The starting design was an 87-residue minibinder that laid a four-stranded sheet against a surface made mostly of loops on its target, a lipoate–protein ligase from the TACK group.

Target sequence: MRTEGQHKARKGLIKVSVDEEGGIIQKAVISGDFFLYPEDSLWFLEKELVGMKLIREELLAKVNDFYKEMGIFSPGVTPEDFVEALLKAA

Starting design: MSKEIKKLAELAKEKMGNLVEVEAMEEVAAISKGELVIAVILEPNYYNIKVIGENYVEFKIPLKDGKEAEEKVDEIVEKAKKIVEAQ

A model of the two together, with the target as the first chain:
């Protein structure tokens, strides 16, 4: 089942398309109007989300790990903003 | 934090302080006002400057060496100031 959502962060708009089955992410596409550095790291997050349950605490832990592992710099955009966009898409 | 990005952030705060937010980490700085974000990325051979607002604009300032990277900081901050003022 494919659904879409968007979430307004303080300095940008996050758009998410989620294809899920039984509450398990099969595919996630993240787009929108925001700055995130390194730029090519977002692809890695999309891949890391596959197989995860649409549960706030689990998603937040994953995105926080992504931020730490990749050294993410995203002015006005937080891990919580991505989680809100993901949950709104579900 | 690189010394060039540190100098850039400090000068941006000095020149634009109460009009913008200035954030920096390692090789990247951001100067922002409302939804406008001006990201300055220091790469080995250029600054990569991204302006994210109503439109997206990207441009590069080539660099010969680290001395030139530091010398270009004033120019970059002045350009960012003009962009912010044009809002």
């Amino acid at each position: 089942m494919r659904t879409e959502g968007q979430h307004k962060a303080r300095k940008g708009l996050i758009k998410v398309s989620v294809d899920e089955e039984g509450g398990i992410i099969q595919k996630a596409v993240i787009s929108g109007d925001f700055f995130l550095y390194p730029e090519d790291s977002l692809w890695f997050l999309e891949k890391e989300l596959v197989g995860m349950k649409l549960i706030r605490e689990e998603l937040l832990a994953k995105v926080n790990d992504f931020y730490k592992e990749m050294g993410i710099f995203s002015p006005g955009v937080t891990p919580e903003d991505f989680v809100e966009a993901l949950l709104k898409a579900a | 934090m690189s010394k060039e990005i540190k100098k850039l952030a400090e000068l941006a705060k000095e020149k634009m302080g109460n009009l913008v937010e200035v954030e920096a980490m390692e090789e990247v700085a951001a100067i922002s006002k409302g939804e406008l974000v001006i990201a300055v990325i220091l790469e080995p051979n250029y600054y990569n400057i991204k302006v994210i607002g109503e439109n997206y604009v990207e441009f590069k300032i080539p660099l010969k060496d680290g001395k030139e990277a530091e010398e270009k900081v004033d120019e970059i901050v002045e350009k960012a100031k003009k962009i912010v003022e044009a809002q």

At the centre, the binder's Glu23, Met25, Val28 and Ala30 surrounded target Phe73, while its Val28, Ala39, Ile41 and Ile52 met target Phe35. The target's Phe34, Tyr37 and Pro75 extended this largely nonpolar patch. Salt bridges joined binder Glu21 to target Arg10 and Lys11, binder Glu35 to target Lys8, and binder Lys50 to target Glu39.

All structures and outcomes here were computed, not measured. Each candidate was made from, and compared with, the best design so far, called the parent sequence.

## Candidate 1: V28Y and G34Y

The first candidate carried V28Y and G34Y, which badly hurt predicted binding. Binder Val28 had nestled among target Phe35, Tyr37 and Phe73, and the backbone of binder Gly34 had hydrogen-bonded to target Lys11. No reliable complex emerged. Tyrosine may have been too large for valine's place among the rings, although neither mutation was tried alone.

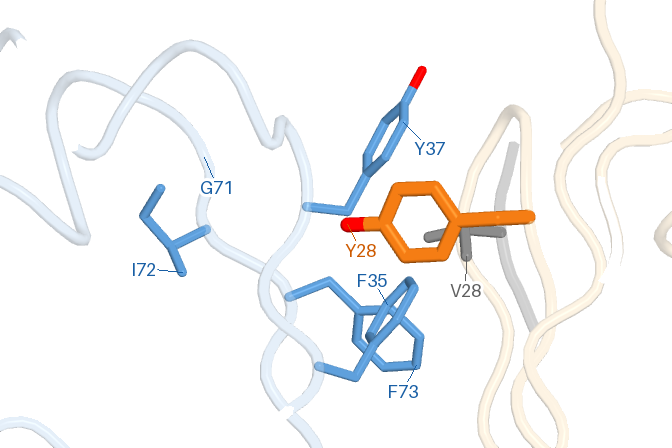
V28Y is shown with the old side chain in gray, the new one in orange, and target residues including Phe35, Tyr37 and Phe73 in blue. Only one of the repeated predictions is pictured each time, with dashes for its possible hydrogen bonds; some don't hold up in repeat predictions, and the text doesn't count them.

## Candidate 2: A24W and V28I

When introduced together, A24W and V28I greatly impaired predicted binding. Binder Trp24 only grazed target Phe73, as alanine had, and Ile28 kept valine's aromatic partners. Elsewhere, binder Lys50 stopped resting against target Glu39. These modest differences did not explain so large a decline.

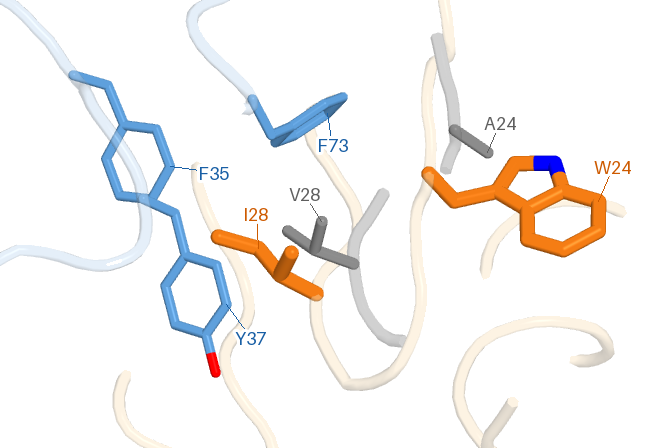
V28I and A24W are shown with target Phe35, Tyr37 and Phe73.

## Candidate 3: A29M and A39L

The sequence containing A29M and A39L was predicted to bind far more loosely. Binder Ala29 had scarcely reached target Phe73, whereas Ala39 had sat directly against target Phe35. The candidate could not be placed with confidence, perhaps because leucine held that ring away from the sheet.

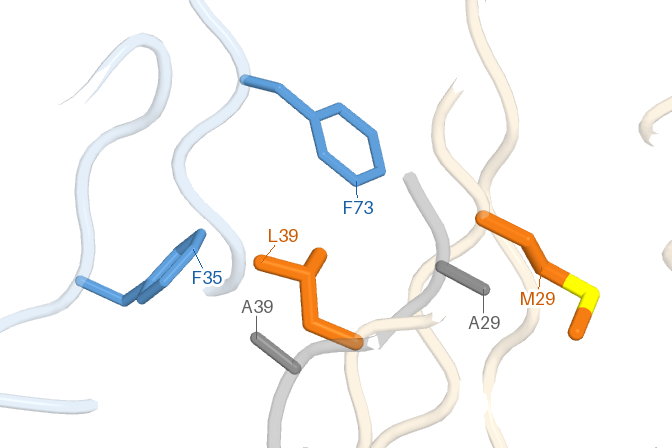
A39L and A29M are shown with target Phe35 and Phe73.

## Candidate 4: A30M and V37L

The model suggested that A30M and V37L left affinity much lower than before. Binder Ala30 had fitted against target Phe73 and Pro75, and binder Val37 against target Lys11. Both mutations preserved nonpolar character while adding bulk, so crowding was a plausible reason why no dependable arrangement was found.

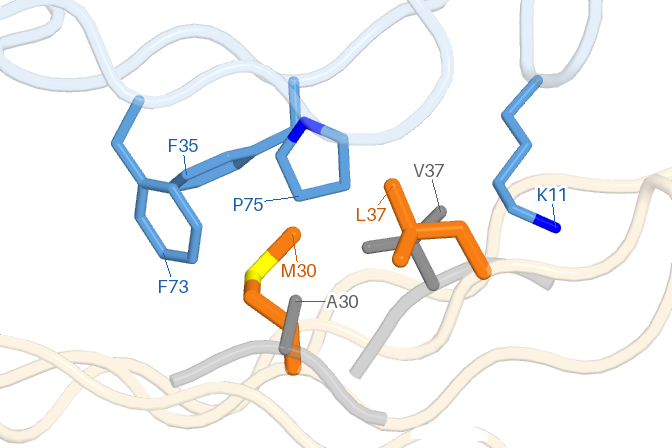
A30M and V37L appear with target Lys11, Phe35, Phe73 and Pro75.

## Candidate 5: E23F and M25Y

In the prediction, the variant with E23F and M25Y seemed to bind far less strongly than the parent sequence. Both original side chains had leaned on target Phe73, with binder Glu23 also reaching target Pro75. The new rings may have competed for room around Phe73, but the complex was too uncertain to show this.

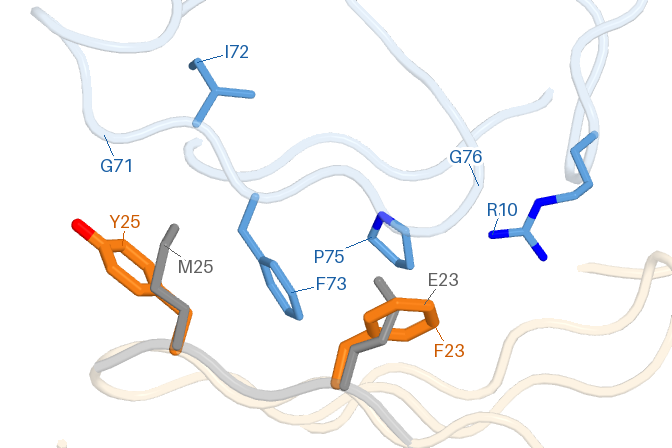
E23F and M25Y appear with target residues including Phe73 and Pro75.

## Candidate 6: M25K and A29L

By the model's reckoning, M25K and A29L made a weaker binder than the parent sequence. Binder Lys25 stayed against target Phe73 and added a hydrogen bond to the backbone of target Gly71. However, binder Leu29 found no lasting partner, and binder Glu23 lost touch with target Pro75. A new hydrogen bond was thus no guarantee of improvement.

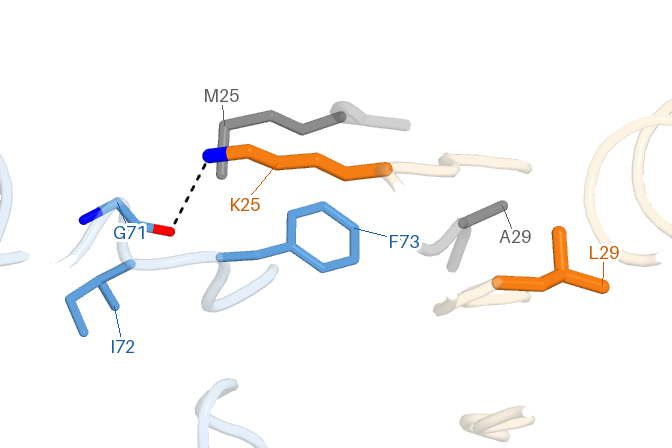
M25K and A29L are shown with target Gly71, Ile72 and Phe73.

## Candidate 7: E21K and A24S

Next came E21K and A24S, which severely hurt predicted binding. Binder Ala24 had only brushed target Phe73, but Glu21 had paired with the target's positively charged Arg10 and Lys11. No credible complex was obtained. Charge reversal was the likelier cause, since lysine would replace attraction with repulsion.

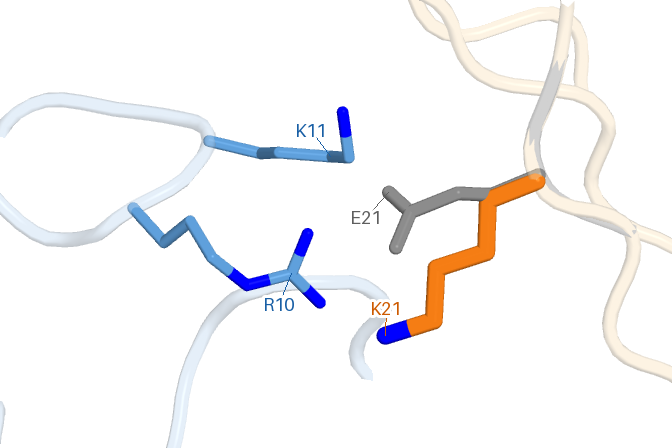
E21K is shown with target Arg10 and Lys11, with the variant laid onto the parent's pose.

## Candidate 8: E23L and E35Q

Introducing E23L and E35Q sharply impaired modelled binding. Binder Glu23 had lain against target Phe73 and Pro75, and binder Glu35 had formed a salt bridge with target Lys8. The new contacts could not be established. Removing both negative charges may have reduced attraction to the target's basic stretch from Lys8 to Lys11.

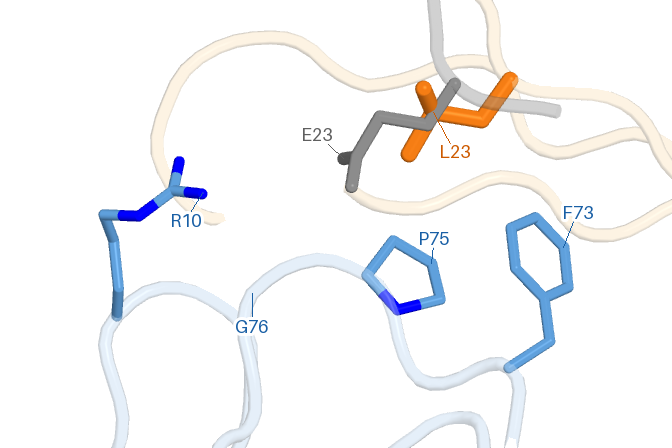
E23L appears with target Arg10, Phe73, Pro75 and Gly76.

## Candidate 9: M25Q and I52V

The sequence containing M25Q and I52V bound more tightly in the model and became the parent sequence. Binder Gln25 retained methionine's contact with target Phe73, and its amide allowed a hydrogen bond to the backbone of target Gly71. The binder's smaller Val52 kept target Phe34 but let go of Phe35, while binder Val37 gained target Pro75. Lysine at position 25 had made a similar bond in a losing candidate, so the gain could not be assigned to that bond alone.

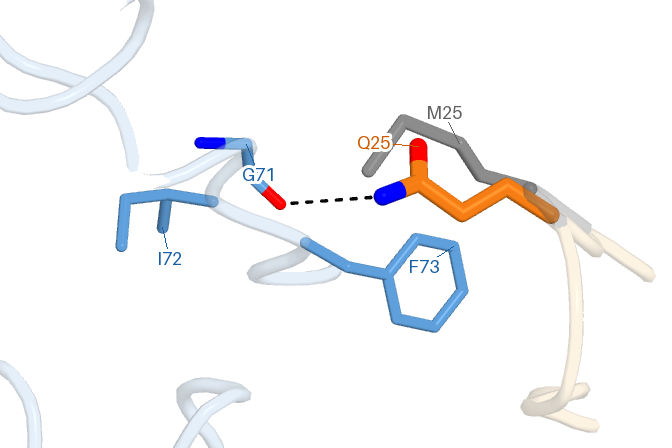
M25Q is shown with target Gly71, Ile72 and Phe73.

## Candidate 10: E23T and A24D

The model suggested that E23T and A24D left affinity far below that of the new parent sequence. Binder Glu23 had covered part of target Phe73 and Pro75, with Ala24 at the fringe. No trustworthy placement resulted. Threonine may have been too short to supply that cover, and aspartate, a poor strand former, may have unsettled the sheet.

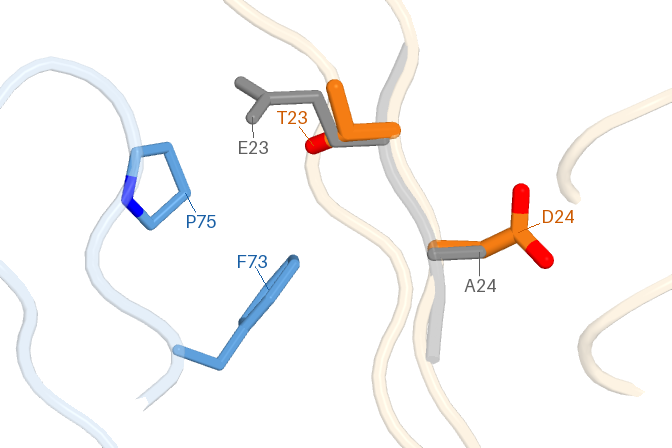
E23T and A24D appear with target Phe73 and Pro75.

## Candidate 11: E27N and A39G

The variant with E27N and A39G appeared, as modelled, to bind more strongly, and both mutations were carried forward. Binder Asn27 lightly touched target Tyr37, where glutamate had made no steady contact. Binder Gly39 largely withdrew from target Phe35, but the binder's Val37, Lys50 and Val52 all closed on that ring. Removing a methyl group may have let it settle deeper into the sheet. The gain came although binder Gln25 lost its hydrogen bond to target Gly71.

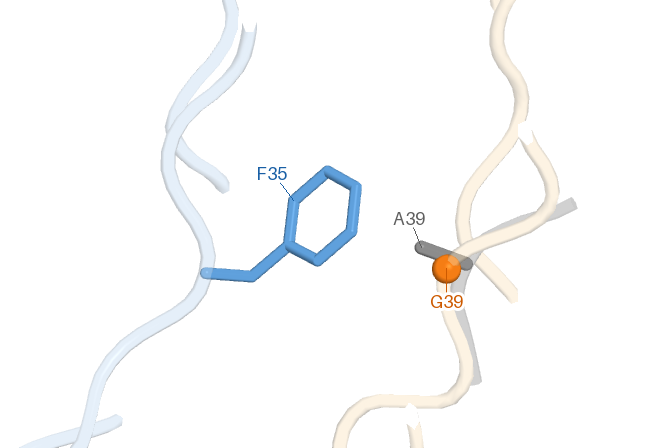
A39G is shown with target Phe35.

## Candidate 12: E23W and E71G

By the model's reckoning, E23W and E71G gave a stronger binder, which became the parent sequence. Binder Glu23 had by then been resting only on target Phe73, whereas the broad ring of Trp23 spanned target Lys11, Phe73 and Pro75. Hydrogen bonds also appeared from the binder's Gln25, Asn27 and Ser32 to the target's Gly71, Tyr37 and Lys11, respectively. The binder's own position 71, in a helix, made no steady target contact before or after, so tryptophan was the more probable contributor.

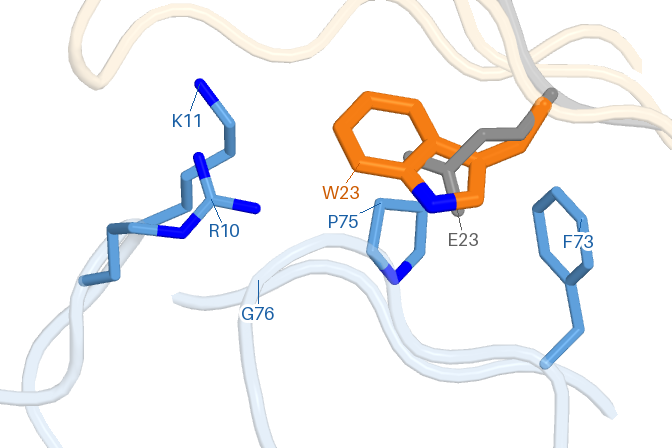
E23W appears with target residues including Lys11, Phe73 and Pro75.

## Candidate 13: Q25K and S32T

This candidate combined Q25K and S32T, and predicted binding suffered greatly. Binder Lys25 reproduced glutamine's contacts, but Thr32 lacked serine's hydrogen bond to target Lys11. Binder Trp23 also lost that lysine, and binder Glu21 lost its salt bridges to target Arg10 and Lys11. Threonine's extra methyl may have disturbed this network, though Lys25 had now featured in two losing candidates and could have shared the blame.

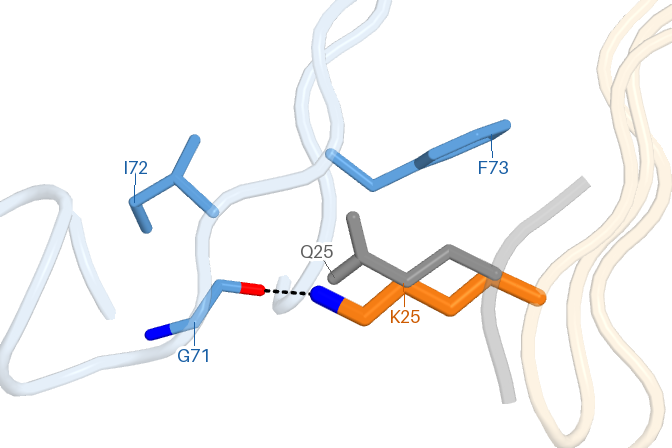
Q25K is shown with target Gly71, Ile72 and Phe73.

## Candidate 14: G34W and E35D

When introduced into the binder, G34W and E35D had essentially no effect on predicted binding, and they were not retained. In this binder loop, Trp34 preserved the backbone hydrogen bond to target Lys11, and Asp35 preserved the salt bridge to target Lys8. Tolerance of a large ring at position 34 suggested that V28Y had been the main difficulty in the first candidate.

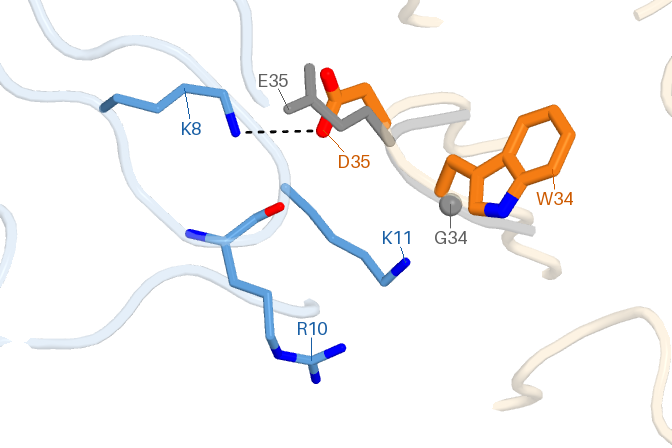
E35D and G34W appear with target Lys8, Arg10 and Lys11.

## Candidate 15: E21K and A30H

The sequence containing E21K and A30H was computed to bind much more loosely. It removed the acidic partner of target Arg10 and Lys11 and put a ring where binder Ala30 had fitted against target Phe73 and Pro75. As with the earlier E21K candidate, no convincing complex emerged. Repulsion, crowding or both could have been responsible.

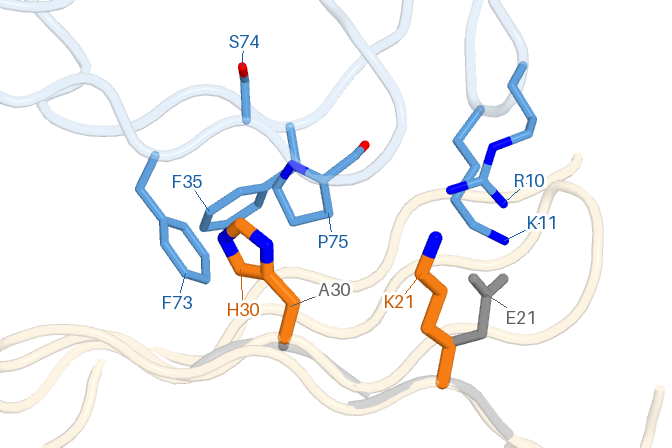
A30H and E21K are shown with target residues including Arg10, Lys11, Phe73 and Pro75, with the variant laid onto the parent's pose.

## Candidate 16: N27E and S32A

The model suggested that N27E and S32A left affinity lower than before. Binder Glu27 still lay against target Tyr37 and hydrogen-bonded to it. Binder Ala32 still touched target Lys11 but had no hydroxyl with which to bond to it. Together with the threonine variant, this pointed to serine's hydrogen bond as useful, although neither candidate isolated it.

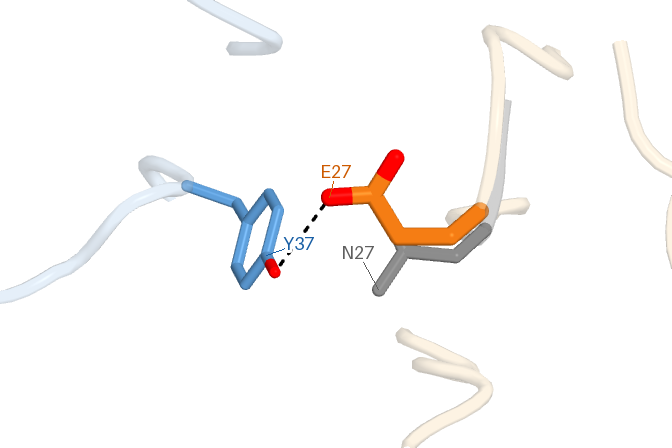
N27E is shown with target Tyr37.

## Candidate 17: V37I and K50H

The variant with V37I and K50H seemed, in the model, to bind less strongly than the parent sequence. Binder Ile37 kept target Lys11 and Phe35 but lost Pro75. Binder His50 still met target Phe35, yet offered target Glu39 a hydrogen bond and close contact in place of lysine's salt bridge. Binder Val52 also parted from Phe35. A poorer fit and the exchange of a charged group for a mostly neutral one may both have mattered.

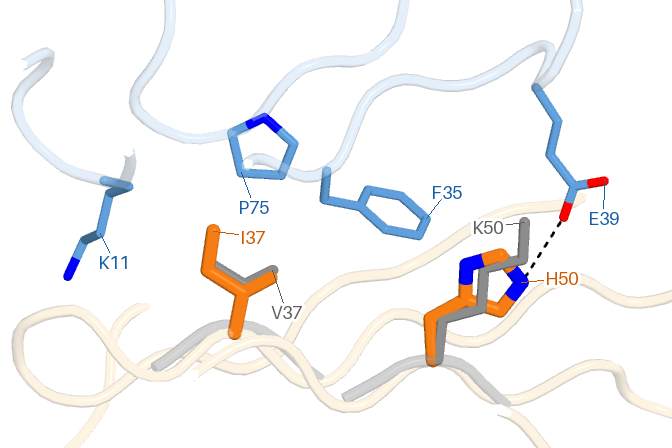
V37I and K50H appear with target Lys11, Phe35, Glu39 and Pro75.

## Candidate 18: V37F and I41V

Here the mutations were V37F and I41V, and they did great harm to predicted binding. Binder Val37 had sat among target Lys11, Phe35 and Pro75, while binder Ile41 had supported target Phe35 and Tyr37. The candidate's placement was unreliable. Phenylalanine may have overfilled the first site, where leucine and isoleucine had also accompanied losses, and valine may have underfilled the second.

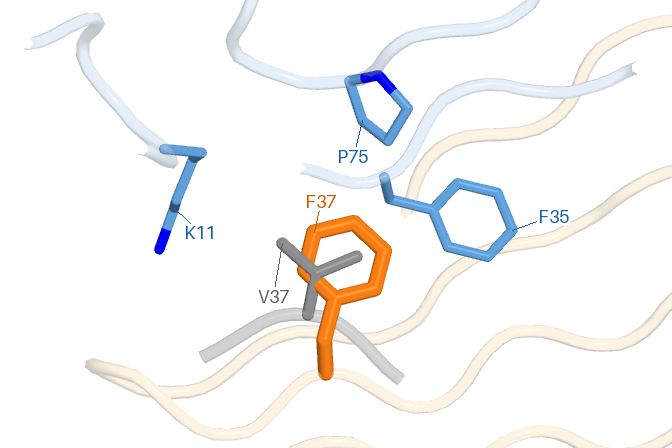
V37F is shown with target Lys11, Phe35 and Pro75.

## What the predictions favored

The best design was candidate 12, which ranked far above the start and had a confidently predicted interface. It carried E23W, M25Q, E27N, A39G, I52V and E71G.

Final design: MSKEIKKLAELAKEKMGNLVEVWAQENVAAISKGELVIGVILEPNYYNIKVVGENYVEFKIPLKDGKEAEGKVDEIVEKAKKIVEAQ

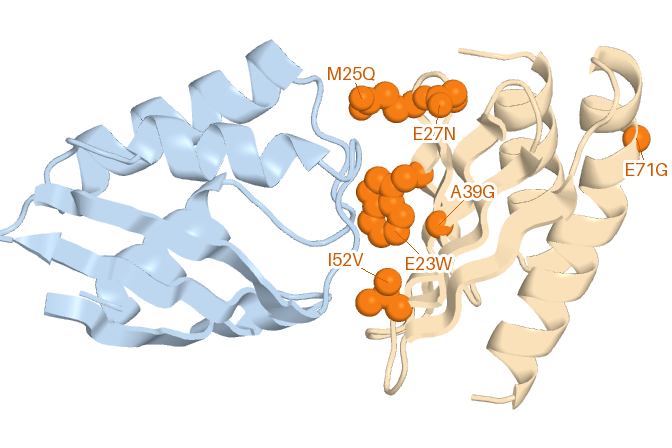
The whole final complex is shown with the target in pale blue, the binder in pale orange, and side chains that differ from the start as orange spheres.

Because mutations came in pairs, preferences at single positions remained inferences. The predictions favored a binder with a low, nonpolar centre to receive the target's Phe35, Phe73 and Pro75: valine at 28 and 37, alanine at 30 and glycine at 39, flanked by Ile41 and Val52. Bulk was accommodated at binder position 23, where tryptophan reached from target Lys11 to Phe73 and Pro75.

Around that centre, they favored matched polar partners on the binder: Glu21 for target Arg10 and Lys11, Ser32 and the backbone at 34 for target Lys11, either acid at 35 for target Lys8, and Lys50 for target Glu39. Amides at binder positions 25 and 27 suited the target's Gly71 backbone and Tyr37. The predictions argued against enlarging binder positions 28, 30, 37 or 39, placing lysine at 21 or 25, and giving up serine at 32.